The starting design is a nanobody that sits against a glutaredoxin from a flowering plant (Magnoliopsida), mainly through its CDR3 loop.

Target sequence: MAMNKAKELVSTNPVVVFSKTSCPFCVKVKQLLNQLGAKYTTVELDTEKDGGEIQSALHEWTGQRTVPNVFIGGNHIGGCDKTTGMHQEGKLVPLLADAGAVASASASA

Starting nanobody: EVQLVESGGGLVQPGGSLRLSCAASGFTFGDYSMGWFRQAPGQEREFVALILFGDGRTDYSDSAKGRFTISRDNAKNTVYLQMNSLKPEDTGVYFCAAKQGYLLRFTVRMAKYWGQGTQVTVSS

Here is the predicted structure of the unmutated complex.
Amino acid sequence: MAMNKAKELVSTNPVVVFSKTSCPFCVKVKQLLNQLGAKYTTVELDTEKDGGEIQSALHEWTGQRTVPNVFIGGNHIGGCDKTTGMHQEGKLVPLLADAGAVASASASA
Amino acid sequence: EVQLVESGGGLVQPGGSLRLSCAASGFTFGDYSMGWFRQAPGQEREFVALILFGDGRTDYSDSAKGRFTISRDNAKNTVYLQMNSLKPEDTGVYFCAAKQGYLLRFTVRMAKYWGQGTQVTVSS
Repeated sequence: MAMNKAKELVSTNPVVVFSKTSCPFCVKVKQLLNQLGAKYTTVELDTEKDGGEIQSALHEWTGQRTVPNVFIGGNHIGGCDKTTGMHQEGKLVPLLADAGAVASASASA
Repeated sequence: EVQLVESGGGLVQPGGSLRLSCAASGFTFGDYSMGWFRQAPGQEREFVALILFGDGRTDYSDSAKGRFTISRDNAKNTVYLQMNSLKPEDTGVYFCAAKQGYLLRFTVRMAKYWGQGTQVTVSS
């Protein structure tokens, strides 16, 4: 149930951020995506009825138990450090564009 | 070395059918989503059909829906496109493509590997 739910979300949304509303690193990732003009879907595990089960399924599926847990184009990216690191290396914007999460060139490169 | 080799193209009359095949090698086929794209002269490649790895969910372009069926045989490392009720506007080169990731969408930029293409001509 929760595993199918996680896979459905990842397969139907170009960017999914599994998040908790109280998580500062989750906020940092969302701010980065906002700055890049990316469209993304947020799943707030601390407000979902089955949030704990979803988080466990993500751990089983990806090896990551922590939030933020970021998927782009159906690929597991990782947490805040991985996502911001990809941006610093110039890899994040192309990945977002390939997934269809950005409609045009953003203000930053 | 990765290869995607398309076959099954040809000349067919409107209303006819063709079955395209794409034989894959050089990668773990079951871990890749597969798709078909087509390109008419002077046009950009356009998405036709997608089949995801794992559960095998599919998606089609509006022009292909109801007429074309994508399928895969993981034991043979092969993806197929059954094309029925063909129209002149289906004419073009059909390319097999592979992508990583579990997204039920396949754009040209997402393709990691491309085949060489097979010509399909629908002419009265």

Residues are numbered sequentially along each chain, not by an antibody scheme. In CDR3, Tyr102 rests against the target's Lys7, Ser11 and Gly74, and Leu103 against its Asn13, Pro14 and Gly73. The backbones of binder Tyr102 and Leu104 hydrogen-bond to those of target Gly74 and Ser11, respectively. Farther along, binder Arg105, Arg109 and Met110 meet the end of a target helix at Asp98 and Ala99, while Arg57 of CDR2 reaches target Glu8 and Ser11.

Every structure and every effect on binding described here comes from computation rather than experiment. Each step makes one replacement in the current lead, the best nanobody so far.

Binder Arg105 hydrogen-bonds to the backbone of target Ala99. Would Arg105Glu help or hurt the interaction?

Result: Hurt, by prediction. The variant cannot be placed on the target with confidence. Glutamate cannot donate that hydrogen bond, and its negative charge may be unwelcome near target Asp98.

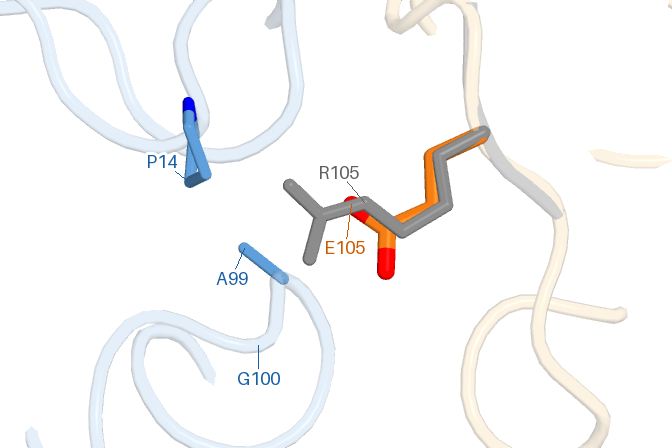
Arg105Glu overlaid on the earlier pose, with the old side chain in gray, the new in orange, and target Pro14, Ala99 and Gly100 in blue. Dashes in these pictures mark polar contacts in a single prediction; the discussion ignores those that don't recur across predictions.

In CDR2, Arg57 forms a salt bridge with target Glu8 and a hydrogen bond to target Ser11. With Arg57Lys, would you expect a stronger or weaker binder?

Result: Stronger, as modelled. Lysine keeps the salt bridge and gives up the hydrogen bond, which suggests that the charge pairing matters more here. Lys57 is carried forward in the current lead.

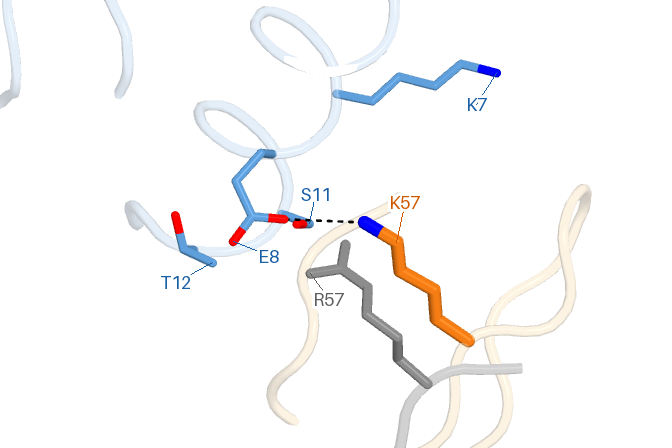
Arg57Lys beside target Lys7, Glu8, Ser11 and Thr12.

Thr107, in CDR3, only grazes target Asp98. Can you tell whether Thr107Phe affects binding?

Result: It seems to: predicted binding weakens greatly, and no reliable pose emerges. A large, wholly nonpolar ring may be a poor neighbor for the charged aspartate.

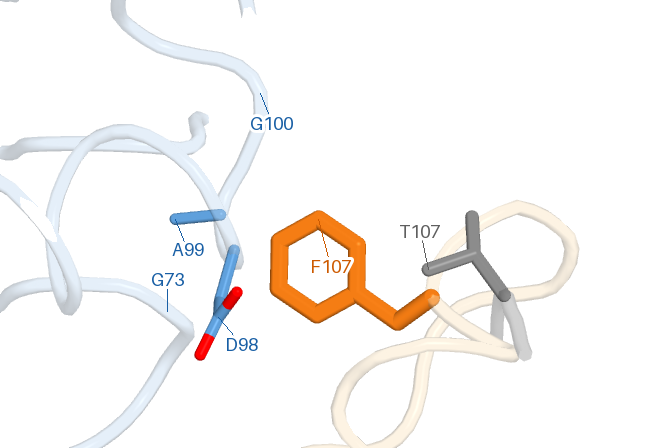
Thr107Phe overlaid on the earlier pose, near target Gly73, Asp98, Ala99 and Gly100.

Gly101 of CDR3 hydrogen-bonds through its backbone to target Asn75. If Gly101Arg were the only difference from the current lead, would binding remain the same?

Result: No, it is predicted to fall sharply, and the nanobody's placement becomes uncertain. The loop probably runs too close to the target here to accommodate a side chain.

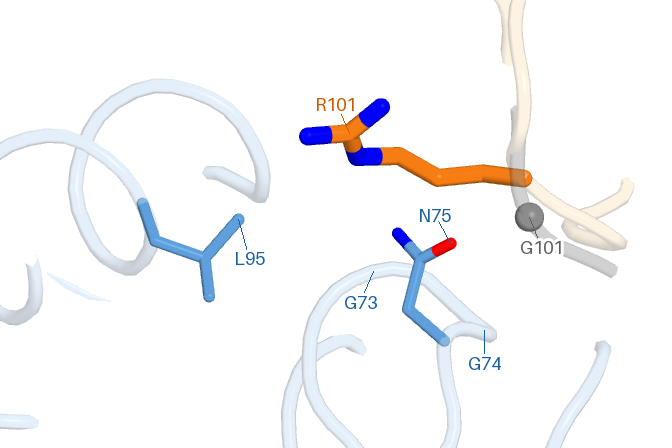
Gly101Arg overlaid on the earlier pose, near target Gly73, Gly74, Asn75 and Leu95.

Arg109, late in CDR3, forms a salt bridge with target Asp98. Would Arg109Tyr help or hurt?

Result: Hurt, and badly, in the prediction, which settles on no convincing complex. Tyrosine is uncharged, so loss of the salt bridge is the likely cause.

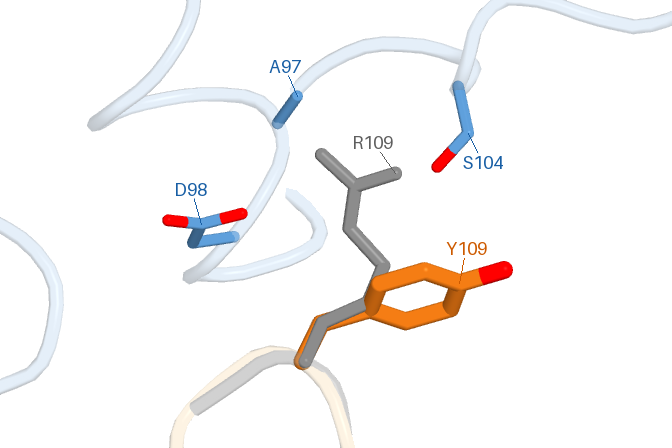
Arg109Tyr overlaid on the earlier pose, near target Ala97, Asp98 and Ser104.

Binder Leu104 lies against target Ser11, and their backbones share a hydrogen bond. Would Leu104Gln make for a stronger or weaker predicted binder?

Result: Far weaker, as computed, with no dependable pose. Glutamine offers the same backbone groups, so the loss probably traces to leucine's side chain, whose nonpolar shape may help seat the loop.

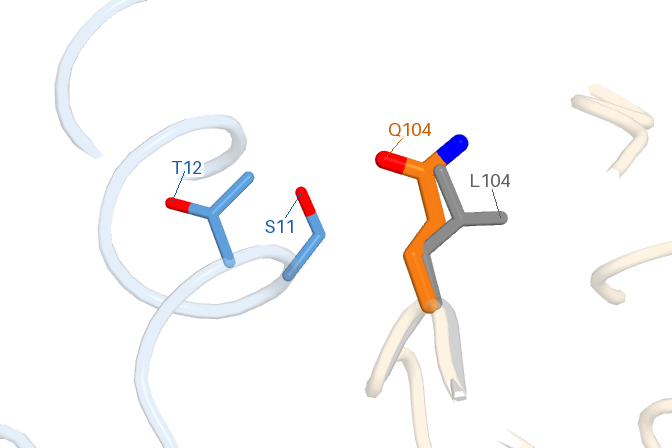
Leu104Gln overlaid on the earlier pose, near target Ser11 and Thr12.

In the current lead, Tyr102 nestles among target Lys7, Val10, Ser11, Trp61 and Gly74, bonding backbone to backbone with the last. Does Tyr102His affect how the nanobody binds?

Result: It appears to: modelled binding is much weaker, and the pose is in doubt. Histidine's smaller, more polar ring presumably covers this partly hydrophobic patch less well.

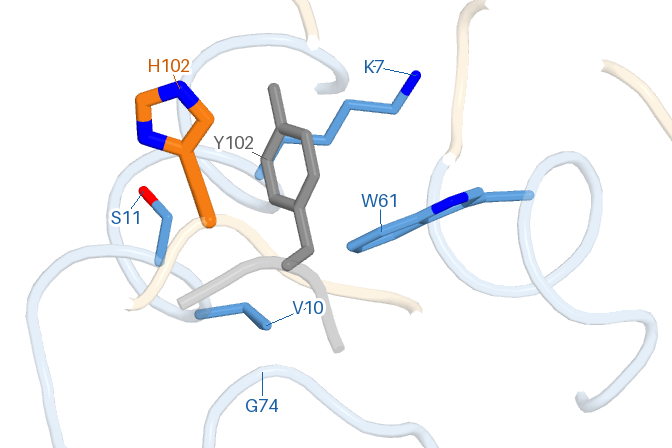
Tyr102His among target Lys7, Val10, Ser11, Trp61 and Gly74.

Next along CDR3, Leu103 touches target Ser11, Asn13, Pro14 and Gly73. With Leu103Ile as the only change, would binding stay the same?

Result: No, computed binding drops steeply, leaving no trustworthy contacts to inspect. Isoleucine matches leucine in size but branches nearer the backbone, which may crowd the loop or fill the site poorly.

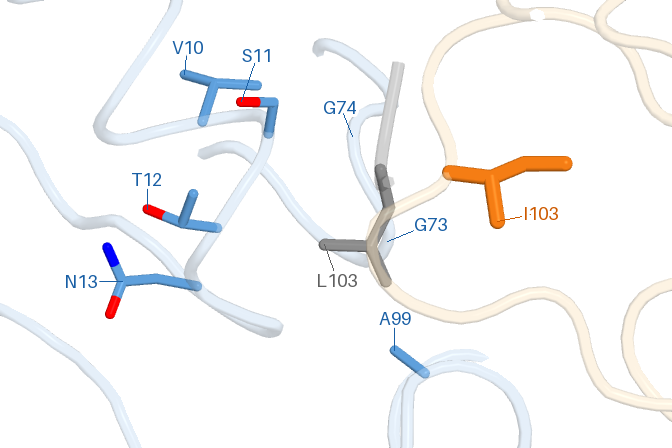
Leu103Ile overlaid on the earlier pose, with target residues including Ser11, Asn13 and Gly73.

Back at binder Gly101, the contact is a backbone hydrogen bond to target Asn75. Would Gly101Asn help or hurt the interaction?

Result: It is predicted to hurt severely, and the binding arrangement is unresolved. Since both a long charged side chain and a short neutral one fare poorly, the loop likely depends on glycine's small size or backbone freedom.

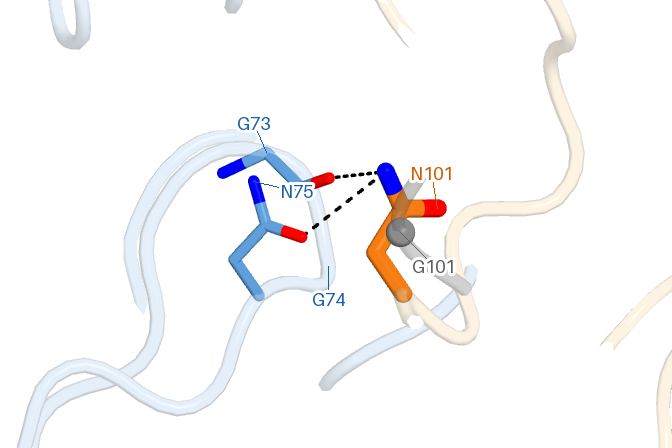
Gly101Asn beside target Gly73, Gly74 and Asn75.

Binder Leu103 sits against target Ser11, Asn13, Pro14 and Gly73. If Leu103His were made, would you expect a stronger or weaker binder?

Result: Weaker, by prediction. Histidine contacts target Ser11, Thr12, Asn13 and Gly73 and hydrogen-bonds to the Asn13 backbone, but loses Pro14. The new bond may not repay the cost of trading nonpolar contact for a partly buried polar ring.

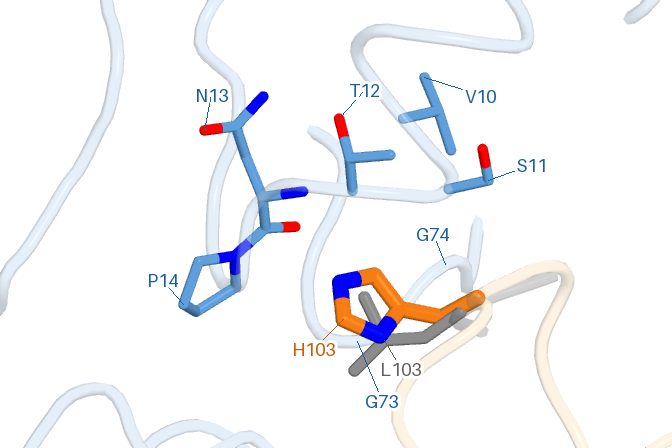
Leu103His with target residues including Ser11, Thr12, Asn13, Pro14 and Gly73.

Binder Tyr102 covers the patch formed by target Lys7, Val10, Ser11, Trp61 and Gly74. Can you tell whether Tyr102Asn changes binding?

Result: It seems to: predicted binding suffers heavily, and the nanobody finds no clear seat. Together with the histidine replacement at this position, that points to a need for a large aromatic surface.

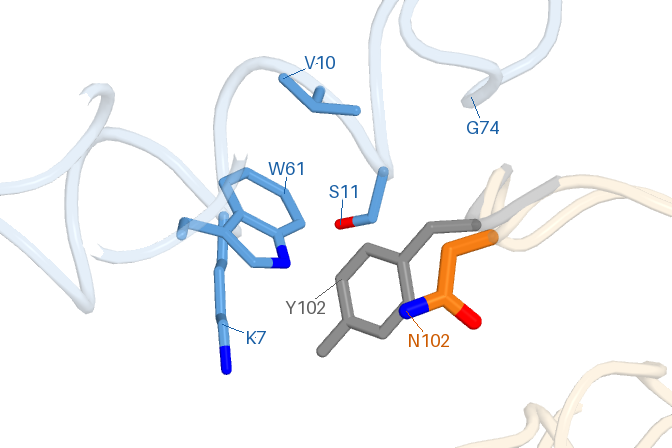
Tyr102Asn overlaid on the earlier pose, among target Lys7, Val10, Ser11, Trp61 and Gly74.

Suppose Leu103Phe replaces the binder leucine that meets target Ser11, Asn13, Pro14 and Gly73. Would binding remain the same?

Result: No, it is predicted to increase, and Phe103 joins Lys57 in the current lead. The ring touches the same target residues, although binder Tyr102 no longer packs against target Gly74. A broad, flat, nonpolar side chain probably fits this surface more fully.

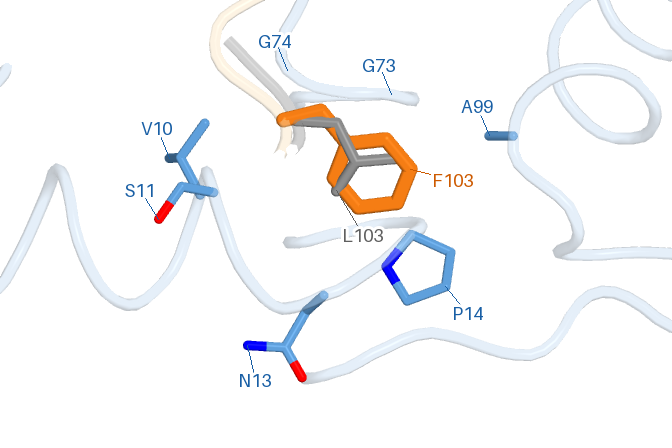
Leu103Phe with target residues including Ser11, Asn13, Pro14 and Gly73.

Gly54, in CDR2, makes no consistent contact with the target. Would Gly54Phe help or hurt?

Result: Hurt, by a wide margin in the model, and no pose is credible. The contacts do not explain this; the ring might crowd its neighbors or distort a turn that needs glycine.

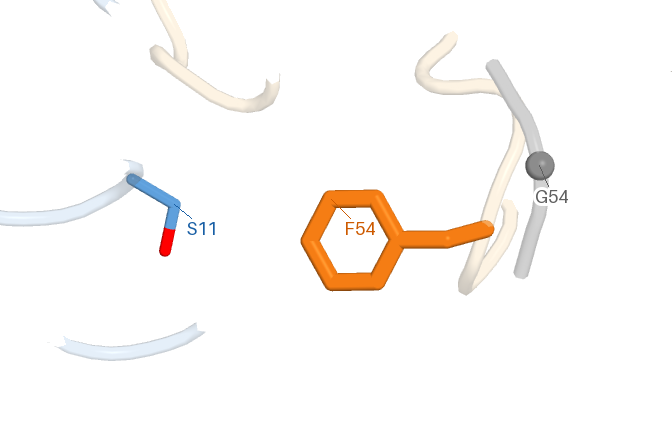
Gly54Phe near target Ser11.

Gln100, in CDR3, only brushes target Gly73 and Asn75. Would you expect Gln100Thr to give a stronger or weaker binder?

Result: Stronger, as computed. Threonine hydrogen-bonds to target Asn75, and its short side chain likely holds the hydroxyl in position with little flexibility to lose. The current lead now carries Lys57, Thr100 and Phe103.

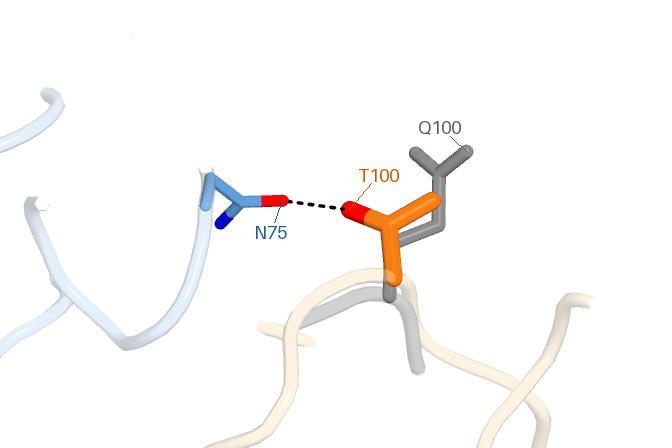
Gln100Thr beside target Asn75.

Binder Thr100 now has that hydrogen bond to target Asn75. Does Thr100Ile affect binding?

Result: It seems to: modelled binding weakens a great deal. Isoleucine still touches Asn75, but the hydrogen bond is gone. Both side chains branch near the backbone, so the hydroxyl looks like the important difference, though added bulk may also count.

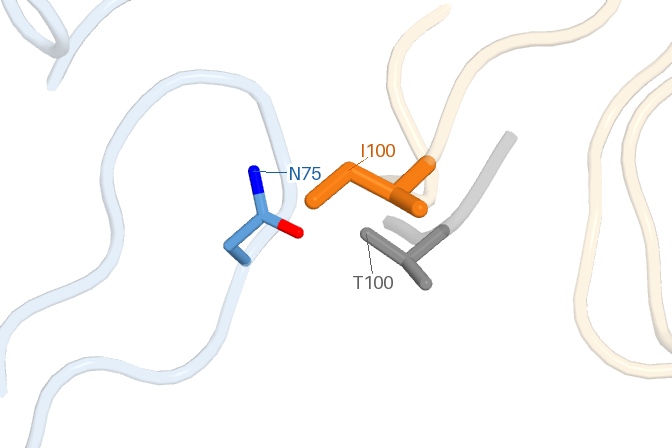
Thr100Ile beside target Asn75.

Ser33, in CDR1, has no lasting contact with the target. If Ser33Asn were the only difference, would binding hold steady?

Result: No, it is expected to decrease. Asparagine makes no lasting contact either, so the interface offers no direct explanation.

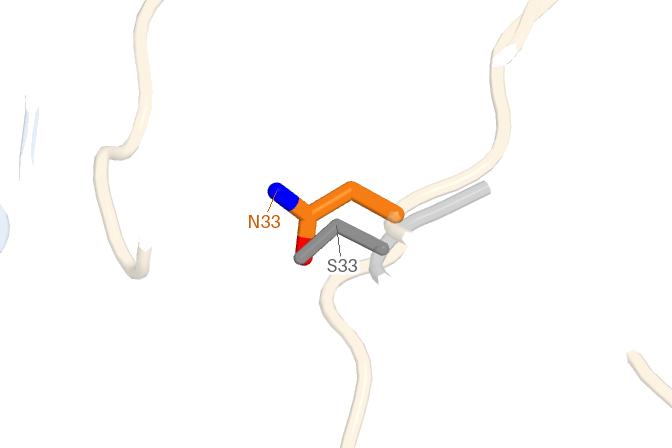
Ser33Asn, with no target residue close enough to be drawn.

In the current lead, Arg105 only skims target Ala99 and Gly100. Would Arg105Leu help or hurt the interaction?

Result: Hurt, according to the prediction. Leucine makes faint contact with target Ala99, and binder Phe103 gains contact with target Thr12. As glutamate also loses here, arginine's positive charge may be useful near target Asp98 even without a salt bridge.

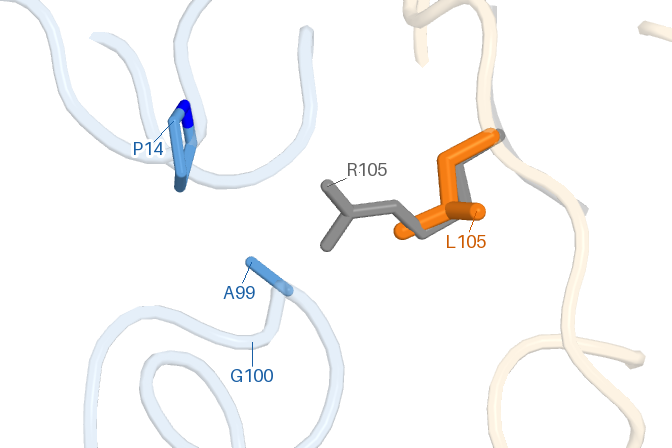
Arg105Leu near target Pro14, Ala99 and Gly100.

Binder Leu104 both leans on target Ser11 and pairs with its backbone. Would Leu104His give a stronger or weaker predicted binder?

Result: Much weaker, as modelled. The backbone hydrogen bond survives, but the packing shifts from target Ser11 to Thr12. As with glutamine, a polar side chain seems a poor substitute for leucine's fit.

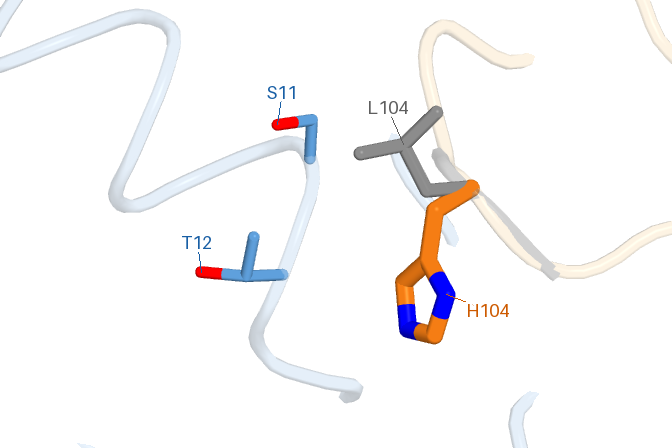
Leu104His beside target Ser11 and Thr12.

Binder Thr107 remains in light contact with target Asp98. Can you tell whether Thr107His affects binding?

Result: It doesn't appear to: predicted binding is comparable, and the current lead keeps threonine. Histidine touches Asp98 just as lightly. Its smaller, polar ring may suit this spot better than phenylalanine, although the two are tested in different leads.

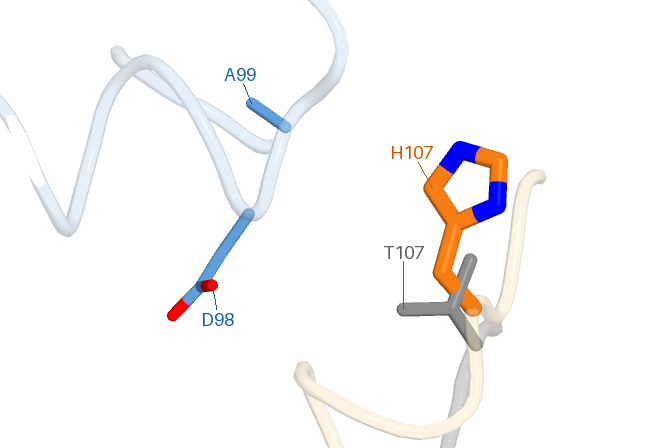
Thr107His near target Asp98 and Ala99.

The best design overall combines Arg57Lys, Gln100Thr and Leu103Phe. It is predicted to bind far better than the starting nanobody, with moderate confidence in the modelled interface.

Final nanobody: EVQLVESGGGLVQPGGSLRLSCAASGFTFGDYSMGWFRQAPGQEREFVALILFGDGKTDYSDSAKGRFTISRDNAKNTVYLQMNSLKPEDTGVYFCAAKTGYFLRFTVRMAKYWGQGTQVTVSS

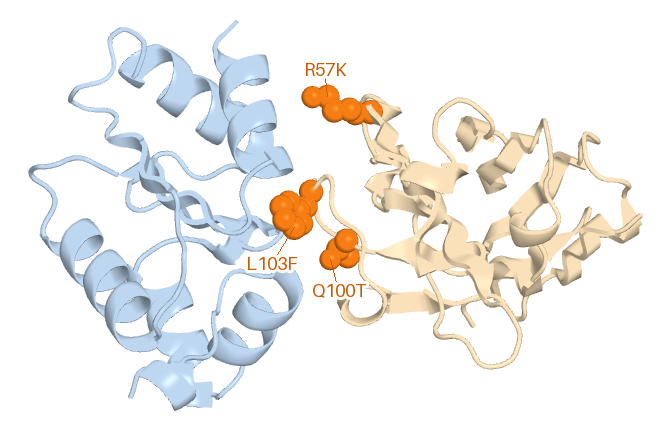
The whole final complex, with the target in pale blue, the binder in pale orange and the side chains that differ from the start as orange spheres.

Against this glutaredoxin, the predictions favor an interface carried by binder positions 100 to 104. Position 100 does best with a short hydrogen-bonding side chain, threonine, facing target Asn75, and position 101 with a glycine whose backbone reaches the same residue. Position 102 favors tyrosine's large ring against target Lys7, Ser11 and Trp61. Position 103 favors a flat nonpolar ring, phenylalanine, over target Ser11, Asn13, Pro14 and Gly73, and position 104 favors leucine against Ser11. Backbone hydrogen bonds to target Gly74 and Ser11 tie this stretch down.

On either side, the predictions favor positive charge facing the target's acidic residues: binder Lys57 with Glu8, and binder Arg109 with Asp98. Binder Arg105 is worth keeping despite its light contact. Binder Met110 rests on target Asp98 and Ala99, though no step tests it.

The predictions argue against removing those positive charges, replacing binder Gly101, putting polar side chains at 103 or 104, or shrinking Tyr102. They also disfavor isoleucine at 100 or 103, however modest the swap looks. Even positions with little or no target contact call for care, since phenylalanine at binder 54 or 107 and asparagine at 33 all lower predicted binding.